Designing a minibinder against dihydrofolate reductase

A leucine on a loop marks this site on the target, dihydrofolate reductase from Pseudomonadota. Nearby lie a hydrophobic patch and several basic side chains.

Target sequence: MSKITLIVAMNKERVIGTNNQLPWHIPEDLAYFKQVTLGKPIIMGRKTFESIGRVLPGRKNIVISNKGYQHEGVVCYSSLQNALDDNTTYEEICIIGGGQIFAEAIKFAGTIHITEVECDVTNPCAWFPALDPKVWQFNIIKEFVSSSGIKCIIKEYHKYDSN

Starting binder, a 77-residue helical protein: SSAEVERKLRELRRAIETGDREEVLRRLKEAYERLFQIALMSGNSEDRRELEELAREVIRRRGISREEAERVRDEVY

Co-folded model of the target and the binder:
Amino acid sequence: MSKITLIVAMNKERVIGTNNQLPWHIPEDLAYFKQVTLGKPIIMGRKTFESIGRVLPGRKNIVISNKGYQHEGVVCYSSLQNALDDNTTYEEICIIGGGQIFAEAIKFAGTIHITEVECDVTNPCAWFPALDPKVWQFNIIKEFVSSSGIKCIIKEYHKYDSN
Amino acid sequence: SSAEVERKLRELRRAIETGDREEVLRRLKEAYERLFQIALMSGNSEDRRELEELAREVIRRRGISREEAERVRDEVY
């Protein structure tokens, strides 16, 4: 079974999306995103792919859409389950968003990378699911202040062992 | 579109007019970083087309090769 990894940046209210505002600029988080995802399949919703506007190099780009979506350079599936079932030969698969895909993927997740950004967000429109602290534990991977002065903490979440 | 992305695009436009080669490449990278970051936040940005146009102007007007401009883009993505 492939390890399913979610990767996301959010503020203290778990905001992951805005109404076309970018409340922070954290190039260090983009570098971390690339470090985690490079060489692995990445799964995203159609709207996220269209917002990015290009195939991300060095990764198998997988797009979920229930409307027969096709695009050069991506592999399309009608559901997250179909994408996971067809990619079992990969050791790790990364889920990169958006909010609807994260909500579907959380039940499969073995690892979650969260960059916590100390920044208030006006006009939020999407949120990451709350993680039950009885189920999920974390390690701090990195603490830093971005070049724009925003405090960030990168946490890697894992489920408690069920020995 | 995001005011912060629009600001980066204005900075790139100014660099194309009056900046040195290193400033142009730095501003191009920063614009890609902001557009990629808003895209990952599930936001839609209409500024991608303007950035693509400015990237072509970098190549045409500043004598920066297509390969070098694409390398800067690929560093972000």
């Amino acid at each position: 079974m492939s390890k399913i990894t979610l990767i996301v940046a959010m503020n203290k209210e778990r905001v992951i999306g805005t109404n076309n505002q970018l409340p922070w600029h954290i190039p260090e988080d983009l570098a971390y995103f690339k470090q985690v995802t490079l060489g692995k399949p990445i799964i995203m919703g159609r709207k996220t792919f269209e917002s990015i506007g290009r195939v991300l190099p060095g990764r198998k780009n997988i797009v979920i859409s229930n409307k027969g979506y096709q695009h050069e350079g991506v592999v399309c599936y009608s559901s997250l389950q179909n994408a996971l079932d067809d990619n079992t030969t990969y050791e790790e698969i990364c889920i990169i968003g958006g909010g609807q895909i994260f909500a579907e993927a959380i039940k499969f997740a073995g690892t979650i990378h969260i960059t916590e950004v100390e920044c208030d967000v006006t006009n939020p429109c999407a949120w990451f699911p709350a993680l039950d602290p009885k189920v999920w534990q974390f390690n701090i991977i990195k603490e830093f202040v971005s070049s724009s002065g925003i405090k960030c903490i990168i946490k890697e979440y894992h489920k408690y062992d069920s020995n | 579109s995001s005011a912060e992305v629009e600001r980066k695009l204005r900075e790139l436009r100014r660099a194309i007019e009056t900046g040195d080669r290193e400033e142009v490449l730095r501003r191009l990278k920063e614009a890609y970083e902001r557009l990629f970051q808003i895209a990952l936040m599930s936001g839609n940005s209409e500024d991608r087309r303007e950035l693509e146009e400015l990237a072509r102007e970098v190549i045409r007007r500043r004598g920066i090769s297509r390969e070098e401009a694409e390398r800067v883009r690929d560093e972000v993505y």

All structures and effects on binding here are computed, and none has been checked by experiment. Each design mutates the baseline, the best binder so far. Mutated residues belong to the binder, and the residues they contact to the target.

The first design combines p.Glu75Arg and p.Tyr77Phe at the C-terminus, where Glu75 grazes Lys34 and Tyr77 rests against Ile52, Arg54 and Leu56. It is a poorer predicted binder. Phe77 keeps those contacts and Arg75 adds a backbone hydrogen bond to Lys34, so the contacts leave the loss unexplained.

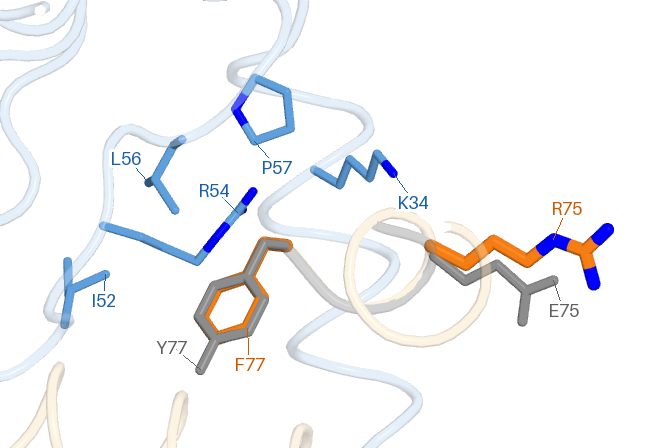
Mutations p.Tyr77Phe and p.Glu75Arg (old side chains gray, new orange) near target Lys34, Arg54 and Leu56 (blue). These views use one predicted model apiece and draw its polar contacts as dashes; a bond that most other predictions lack is treated as absent in the text.

Next, p.Gly43Leu alters a loop glycine skimming Asn20 and Ser51, and p.Asp74Glu a helix 4 residue salt-bridged to Arg54. The modelled interaction gets weaker. Leu43 reaches Thr18 and Asn19, but Glu74 gives up the bridge, which may matter even though binder Glu52 takes it over.

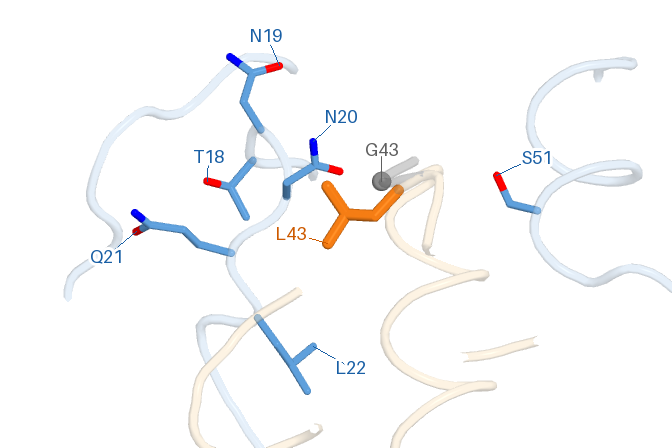
Mutation p.Gly43Leu beside target Thr18, Asn19 and Ser51.

Ala39, in helix 2, sits against Ser51 and Ile52, while loop residue Asn44 brushes Asn20 and Ser51. Together, p.Ala39Ile and p.Asn44Arg are predicted to destabilize the complex greatly. Neither gains a partner, and branched isoleucine may be too bulky here.

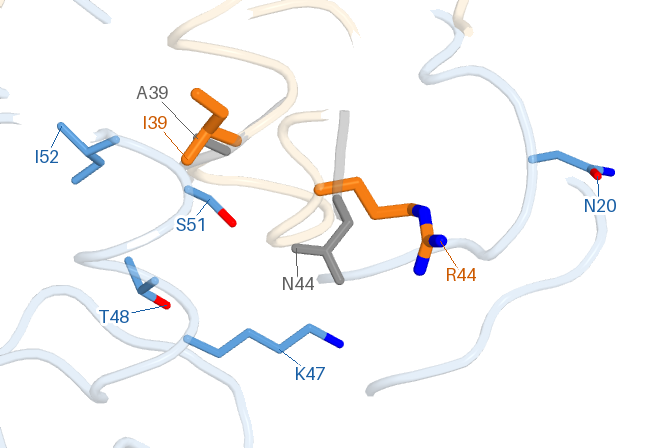
Mutations p.Ala39Ile and p.Asn44Arg near target Asn20, Ser51 and Ile52.

Also in helix 2, p.Glu33Asp shortens a residue touching Leu30, and p.Gln37Leu replaces one hydrogen-bonded to the Ile26 backbone. The result is a much poorer predicted binder. Asp33 bonds to His25, while Leu37 loses Ile26 but keeps its other neighbors. Either side chain may fit less well.

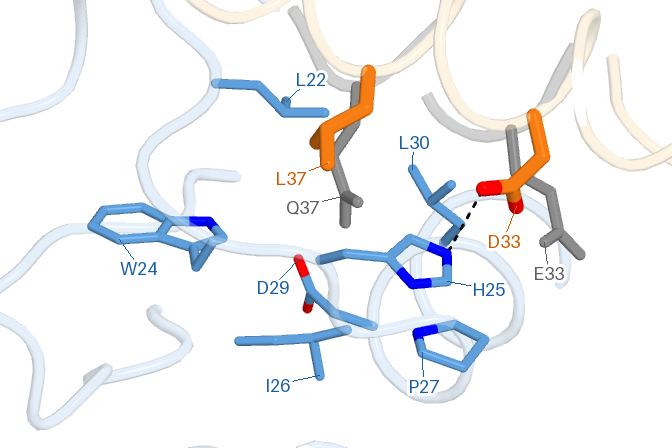
Mutations p.Gln37Leu and p.Glu33Asp with target His25, Ile26 and Leu30.

The next design pairs p.Ile38Val, where helix 2 meets Asn20, Gln21 and Leu22, with p.Glu75Arg near Lys34. The modelled interaction weakens. Val38 retains only Leu22, but Arg75, again bonded to Lys34, has now appeared in two setbacks and could be responsible.

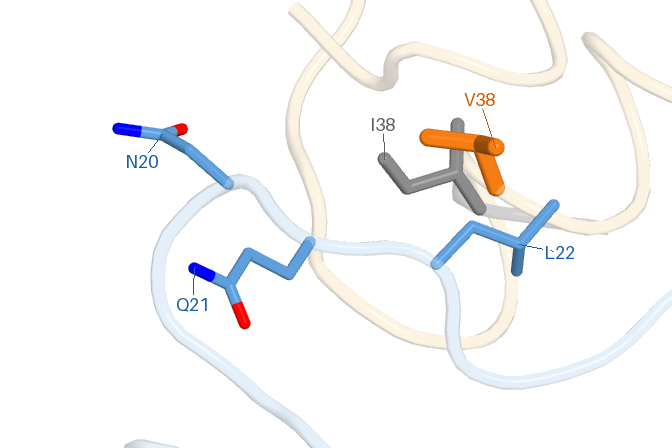
Mutation p.Ile38Val against target Asn20, Gln21 and Leu22.

With p.Arg34Leu and p.Ser42Pro, the changes fall on a helix 2 arginine lying against Leu22 and His25 and a loop serine just reaching Gly17. The pair is predicted to stabilize the complex and joins the baseline. Leu34 keeps both partners, plausibly suiting Leu22 better than a charged group does. Pro42 nestles against Ile16, Gly17 and Ala126 and makes a backbone hydrogen bond with Thr18.

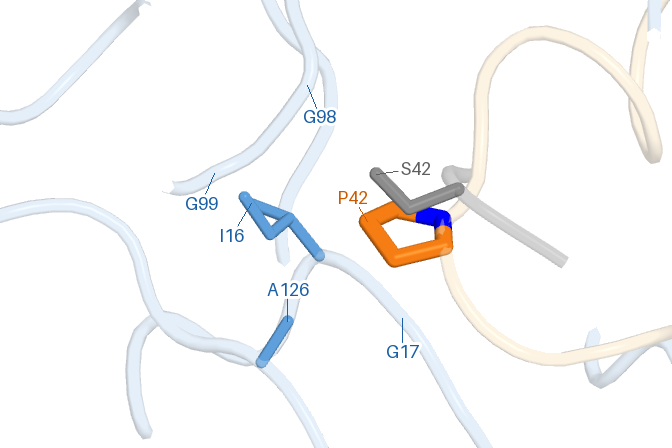
Mutation p.Ser42Pro beside target Ile16, Gly17 and Ala126.

In helix 1, p.Glu4Ala and p.Lys8Arg alter residues that only brush His25 and, for Glu4, Ser148. Predicted binding is essentially unchanged. Ala4 has no stable contact and Arg8 stays marginal, suggesting that this edge contributes little.

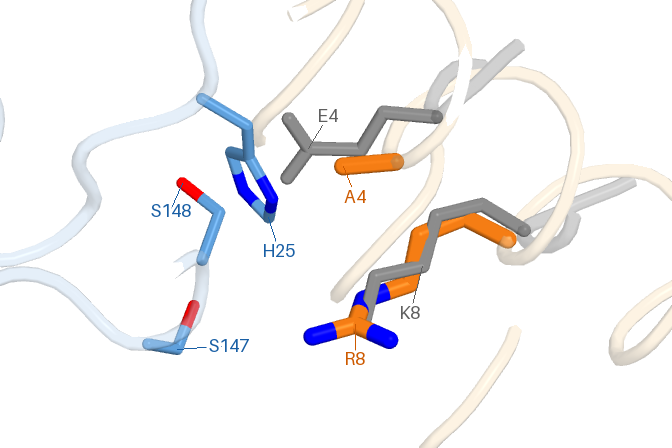
Mutations p.Glu4Ala and p.Lys8Arg near target His25 and Ser148.

Then come p.Leu40Tyr, where helix 2 touches Phe33, and p.Val76Ile, on the fringe of Leu30 and Lys34. The modelled interaction gets far weaker. Tyr40 reaches the Ile7 backbone with a hydrogen bond, but binder Phe36 loses Ile52 and Pro42 loses Gly17. Ile76 stays peripheral, so the likelier cause is the larger ring displacing its neighbors.

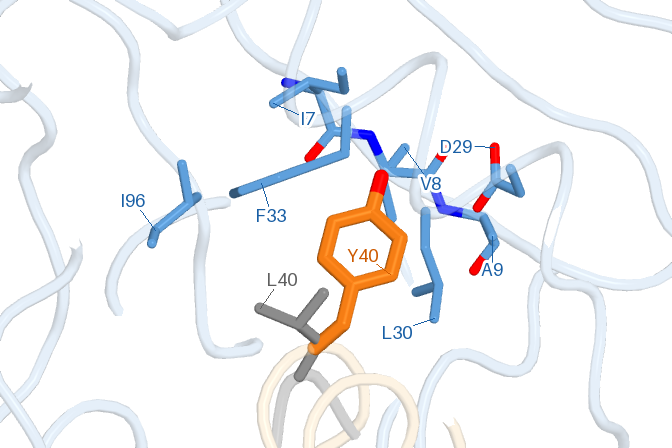
Mutation p.Leu40Tyr among target Ile7, Leu30 and Phe33.

Binder Arg73 lies near the like-charged target Arg54, which Tyr77 also touches. Combining p.Arg73Phe with p.Tyr77Glu gives a poorer predicted binder. Phe73 keeps the contact without the repulsion, but Glu77 no longer covers Ile52 or Arg54, perhaps outweighing that relief.

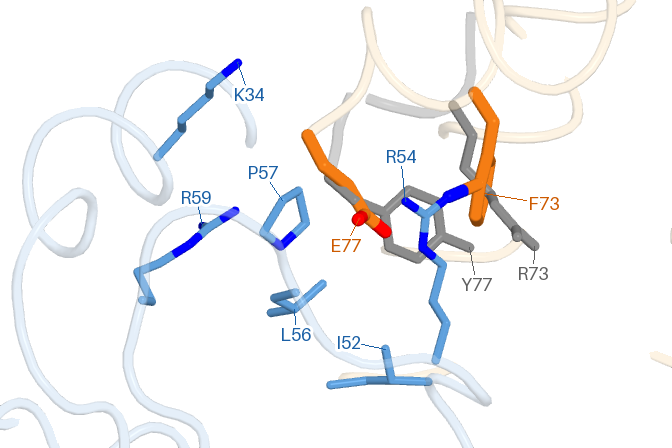
Mutations p.Tyr77Glu and p.Arg73Phe around target Ile52, Arg54 and Leu56.

Two residues touching Ile52 change in p.Ala39Arg and p.Tyr77Asp. This is predicted to destabilize the complex severely. Arg39 gains a backbone hydrogen bond to Ser51 and Asp77 a salt bridge to Arg54, yet binder Glu33 loses His25 and Leu30. Crowding at 39 and the missing ring at 77 are both plausible causes.

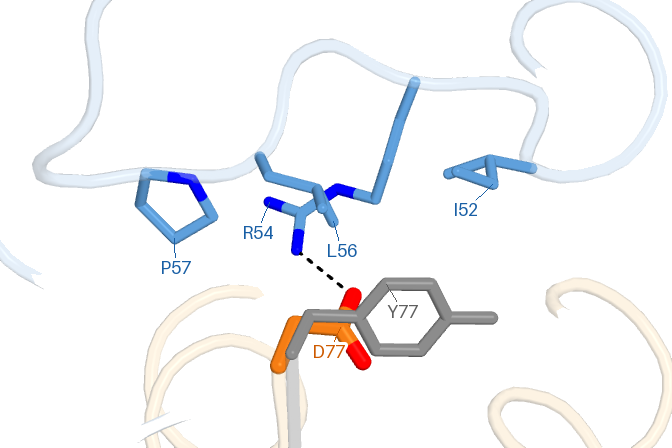
Mutation p.Tyr77Asp near target Ile52, Arg54 and Leu56.

Next, p.Gln37Trp and, in helix 3, p.Asp47Trp replace residues hydrogen-bonded to the backbones of Ile26 and Leu22, respectively. The design is a far poorer predicted binder. It cannot be placed reliably on the target, possibly because there is no room for two indoles.

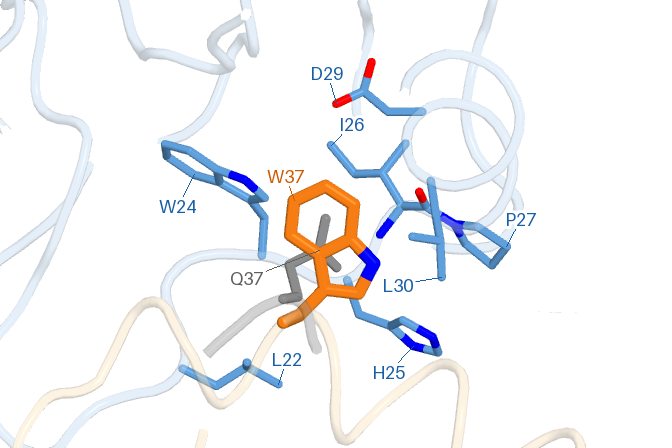
Mutation p.Gln37Trp with target Leu22, His25 and Ile26.

Glu33 now touches His25, Pro27 and Leu30, and Ile38 touches Leu22. After p.Glu33Gln and p.Ile38Phe, the modelled interaction is about as strong as before. Gln33 keeps only Leu30, while Phe38 spreads onto Asn20 and Gln21, so gains may offset losses.

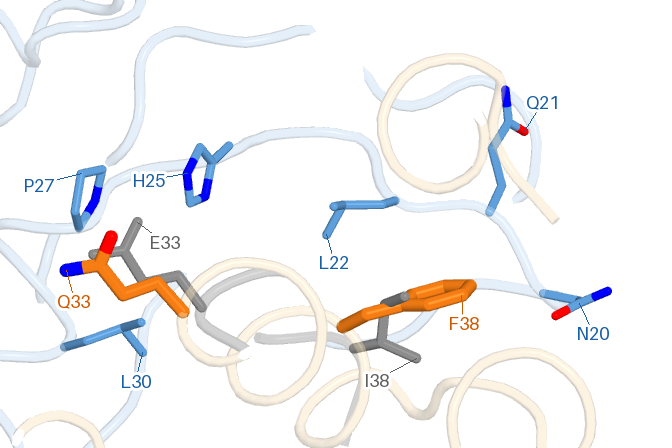
Mutations p.Glu33Gln and p.Ile38Phe near target Asn20, Leu22 and Leu30.

The residues bonded to the Ile26 and Leu22 backbones change again with p.Gln37Ile and p.Asp47Lys. Predicted binding holds level. Ile37 lies against Trp24, His25 and Leu30, and Lys47 against Asn20 and Leu22. Both hydrogen bonds therefore seem replaceable, and losing the Ile26 bond probably does not by itself explain the earlier Leu37 design.

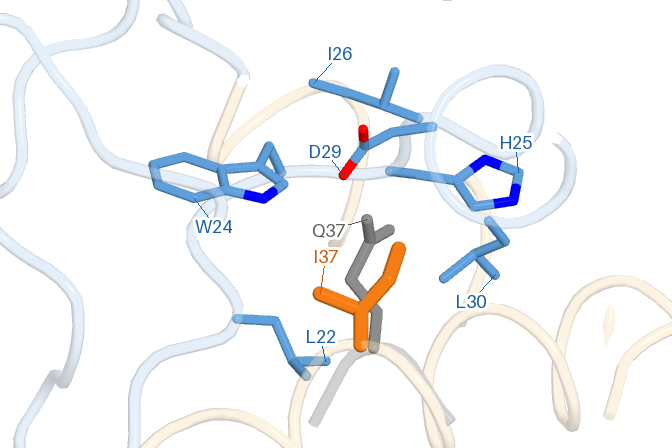
Mutation p.Gln37Ile against target Trp24, His25 and Leu30.

In the next design, p.Leu40Ala trims the side chain on Phe33, and p.Pro42Ile replaces the ring beside Ile16, Gly17 and Ala126. The modelled interaction becomes much weaker. No dependable pose emerges, though a cavity at Phe33 or a crowded loop could be the reason.

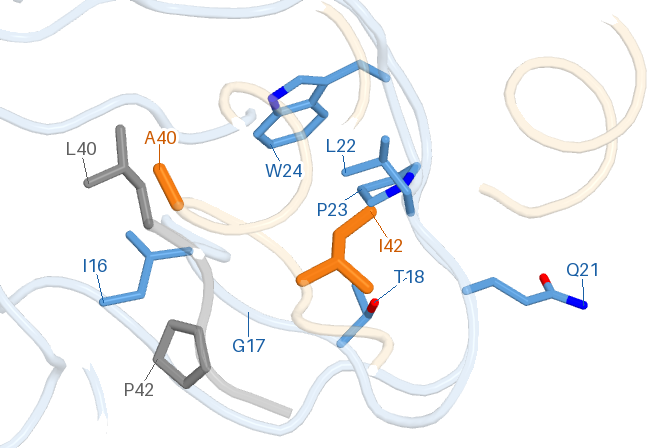
Mutations p.Pro42Ile and p.Leu40Ala laid onto the earlier pose, near target Ile16, Gly17 and Thr18.

Leu34 rests on Leu22 and His25, while Gly43 skirts Thr18, Asn19 and Cys125. Introducing p.Leu34Glu and p.Gly43Lys is predicted to destabilize the complex sharply. The binder's placement is again uncertain. A carboxylate may suit Leu22 badly, and the loop may need glycine, whose replacement also accompanied an earlier loss.

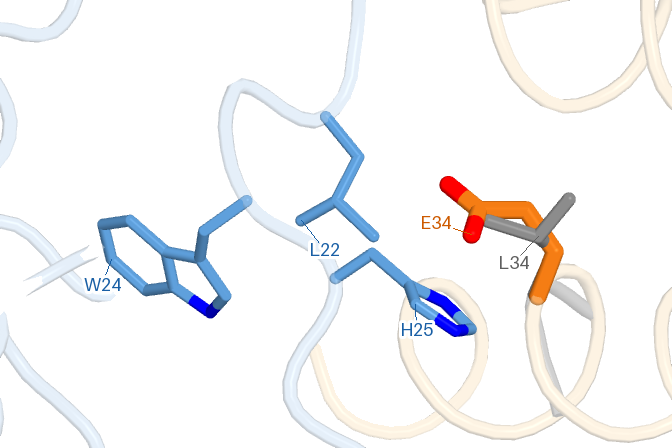
Mutation p.Leu34Glu beside target Leu22, Trp24 and His25.

Now p.Ser1Met changes a terminus grazing Leu22, and p.Pro42Ser restores serine where proline meets Ile16, Gly17 and Ala126. Predicted binding hardly moves. Met1 finds no steady partner and Ser42 merely brushes Thr18. Proline's contacts thus look dispensable, pointing to Leu34 as the likelier source of their shared gain.

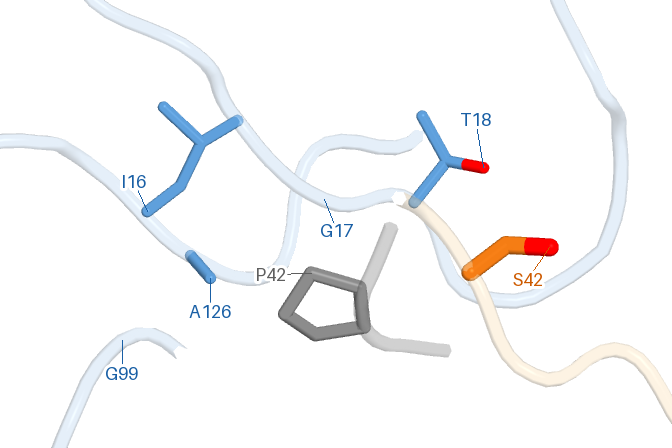
Mutation p.Pro42Ser near target Ile16, Thr18 and Ala126.

Both p.Ile38Ala and p.Asp47Phe face Leu22, which Ile38 leans on and Asp47 holds by a backbone hydrogen bond. This design is a better predicted binder and becomes the baseline. Ala38 and Phe47 both contact Leu22, and binder Gly43 gains a backbone bond with Asn20. A more hydrophobic surround probably suits the leucine.

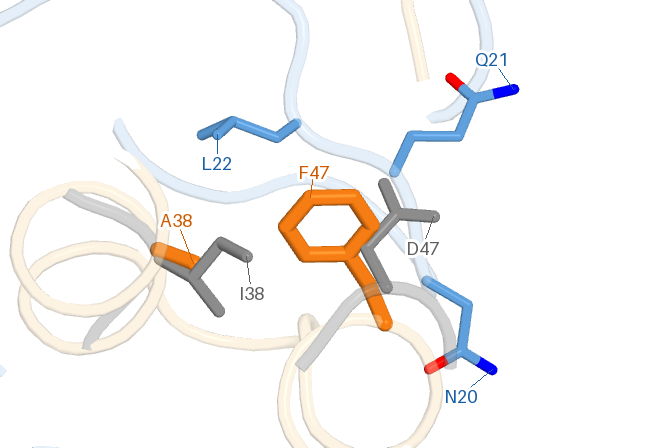
Mutations p.Asp47Phe and p.Ile38Ala around target Asn20, Gln21 and Leu22.

In helix 2, p.Phe36Leu replaces a ring spanning Leu30, Phe33, Ile52 and Leu56, while p.Asn44Gln lengthens a loop residue bonded to the Gln21 backbone. The modelled interaction gets stronger, and both are carried forward. Leu36 retains only Leu30, but Gln44 keeps its bond, adds others to Thr18 and touches Pro23. The longer amide may drive the gain, although it is not tested alone.

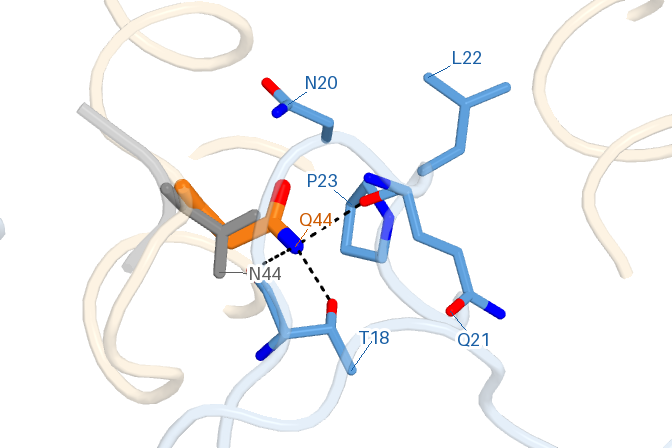
Mutation p.Asn44Gln with target Thr18, Gln21 and Pro23.

Val5, in helix 1, touches Leu22, and Glu33 bonds to His25 while lying against Leu30. With p.Val5Met and p.Glu33Met, the design is a much poorer predicted binder. Met5 has no stable contact, Met33 scarcely reaches its partners, and binder Glu4, Glu6 and Lys8 lose theirs, suggesting that helix 1 shifts away.

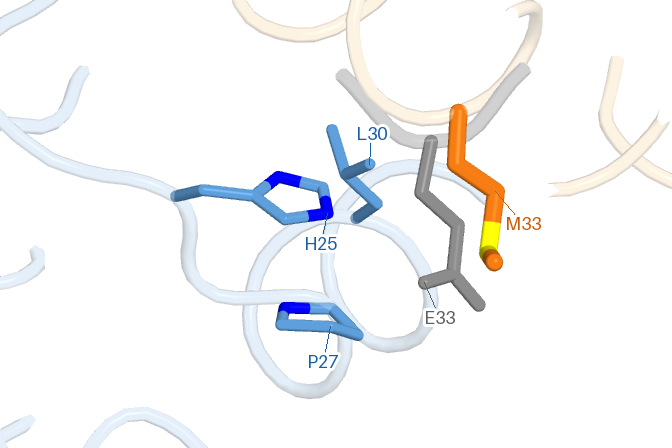
Mutation p.Glu33Met near target His25, Pro27 and Leu30.

The best design carries p.Arg34Leu, p.Phe36Leu, p.Ile38Ala, p.Ser42Pro, p.Asn44Gln and p.Asp47Phe. It is a far better predicted binder than the start, with a confidently modelled interface.

Final sequence: SSAEVERKLRELRRAIETGDREEVLRRLKEAYELLLQAALMPGQSEFRRELEELAREVIRRRGISREEAERVRDEVY

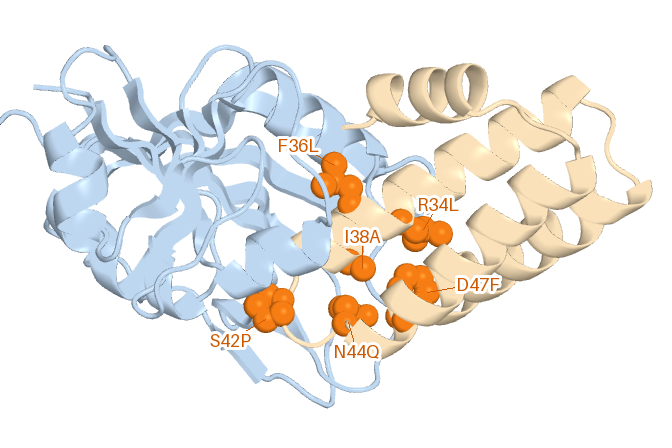
The final complex, target pale blue and binder pale orange, with side chains that differ from the start as orange spheres.

The predictions favor nonpolar side chains around the target's stretch from Leu22 to His25, supplied here by binder Leu34, Ala38 and Phe47. They also favor a glutamine at 44 that reaches target Thr18 and Gln21. Across the site, the favored binder keeps a small Ala39 against Ser51 and Ile52, Leu40 on Phe33, and Tyr77 over Ile52, Arg54 and Leu56. Position 42 accepts proline or serine, and 37 glutamine or isoleucine.

Because mutations come in pairs, these individual preferences remain inferences. With that caution, the predictions argue against bulk at binder position 39, resizing Leu40, an acid at 34, tryptophans at 37 and 47 together, methionines at 5 and 33 together, and replacing Gly43 or Tyr77. They do not favor an extra hydrogen bond or salt bridge for its own sake, since several poorer predicted binders gain one.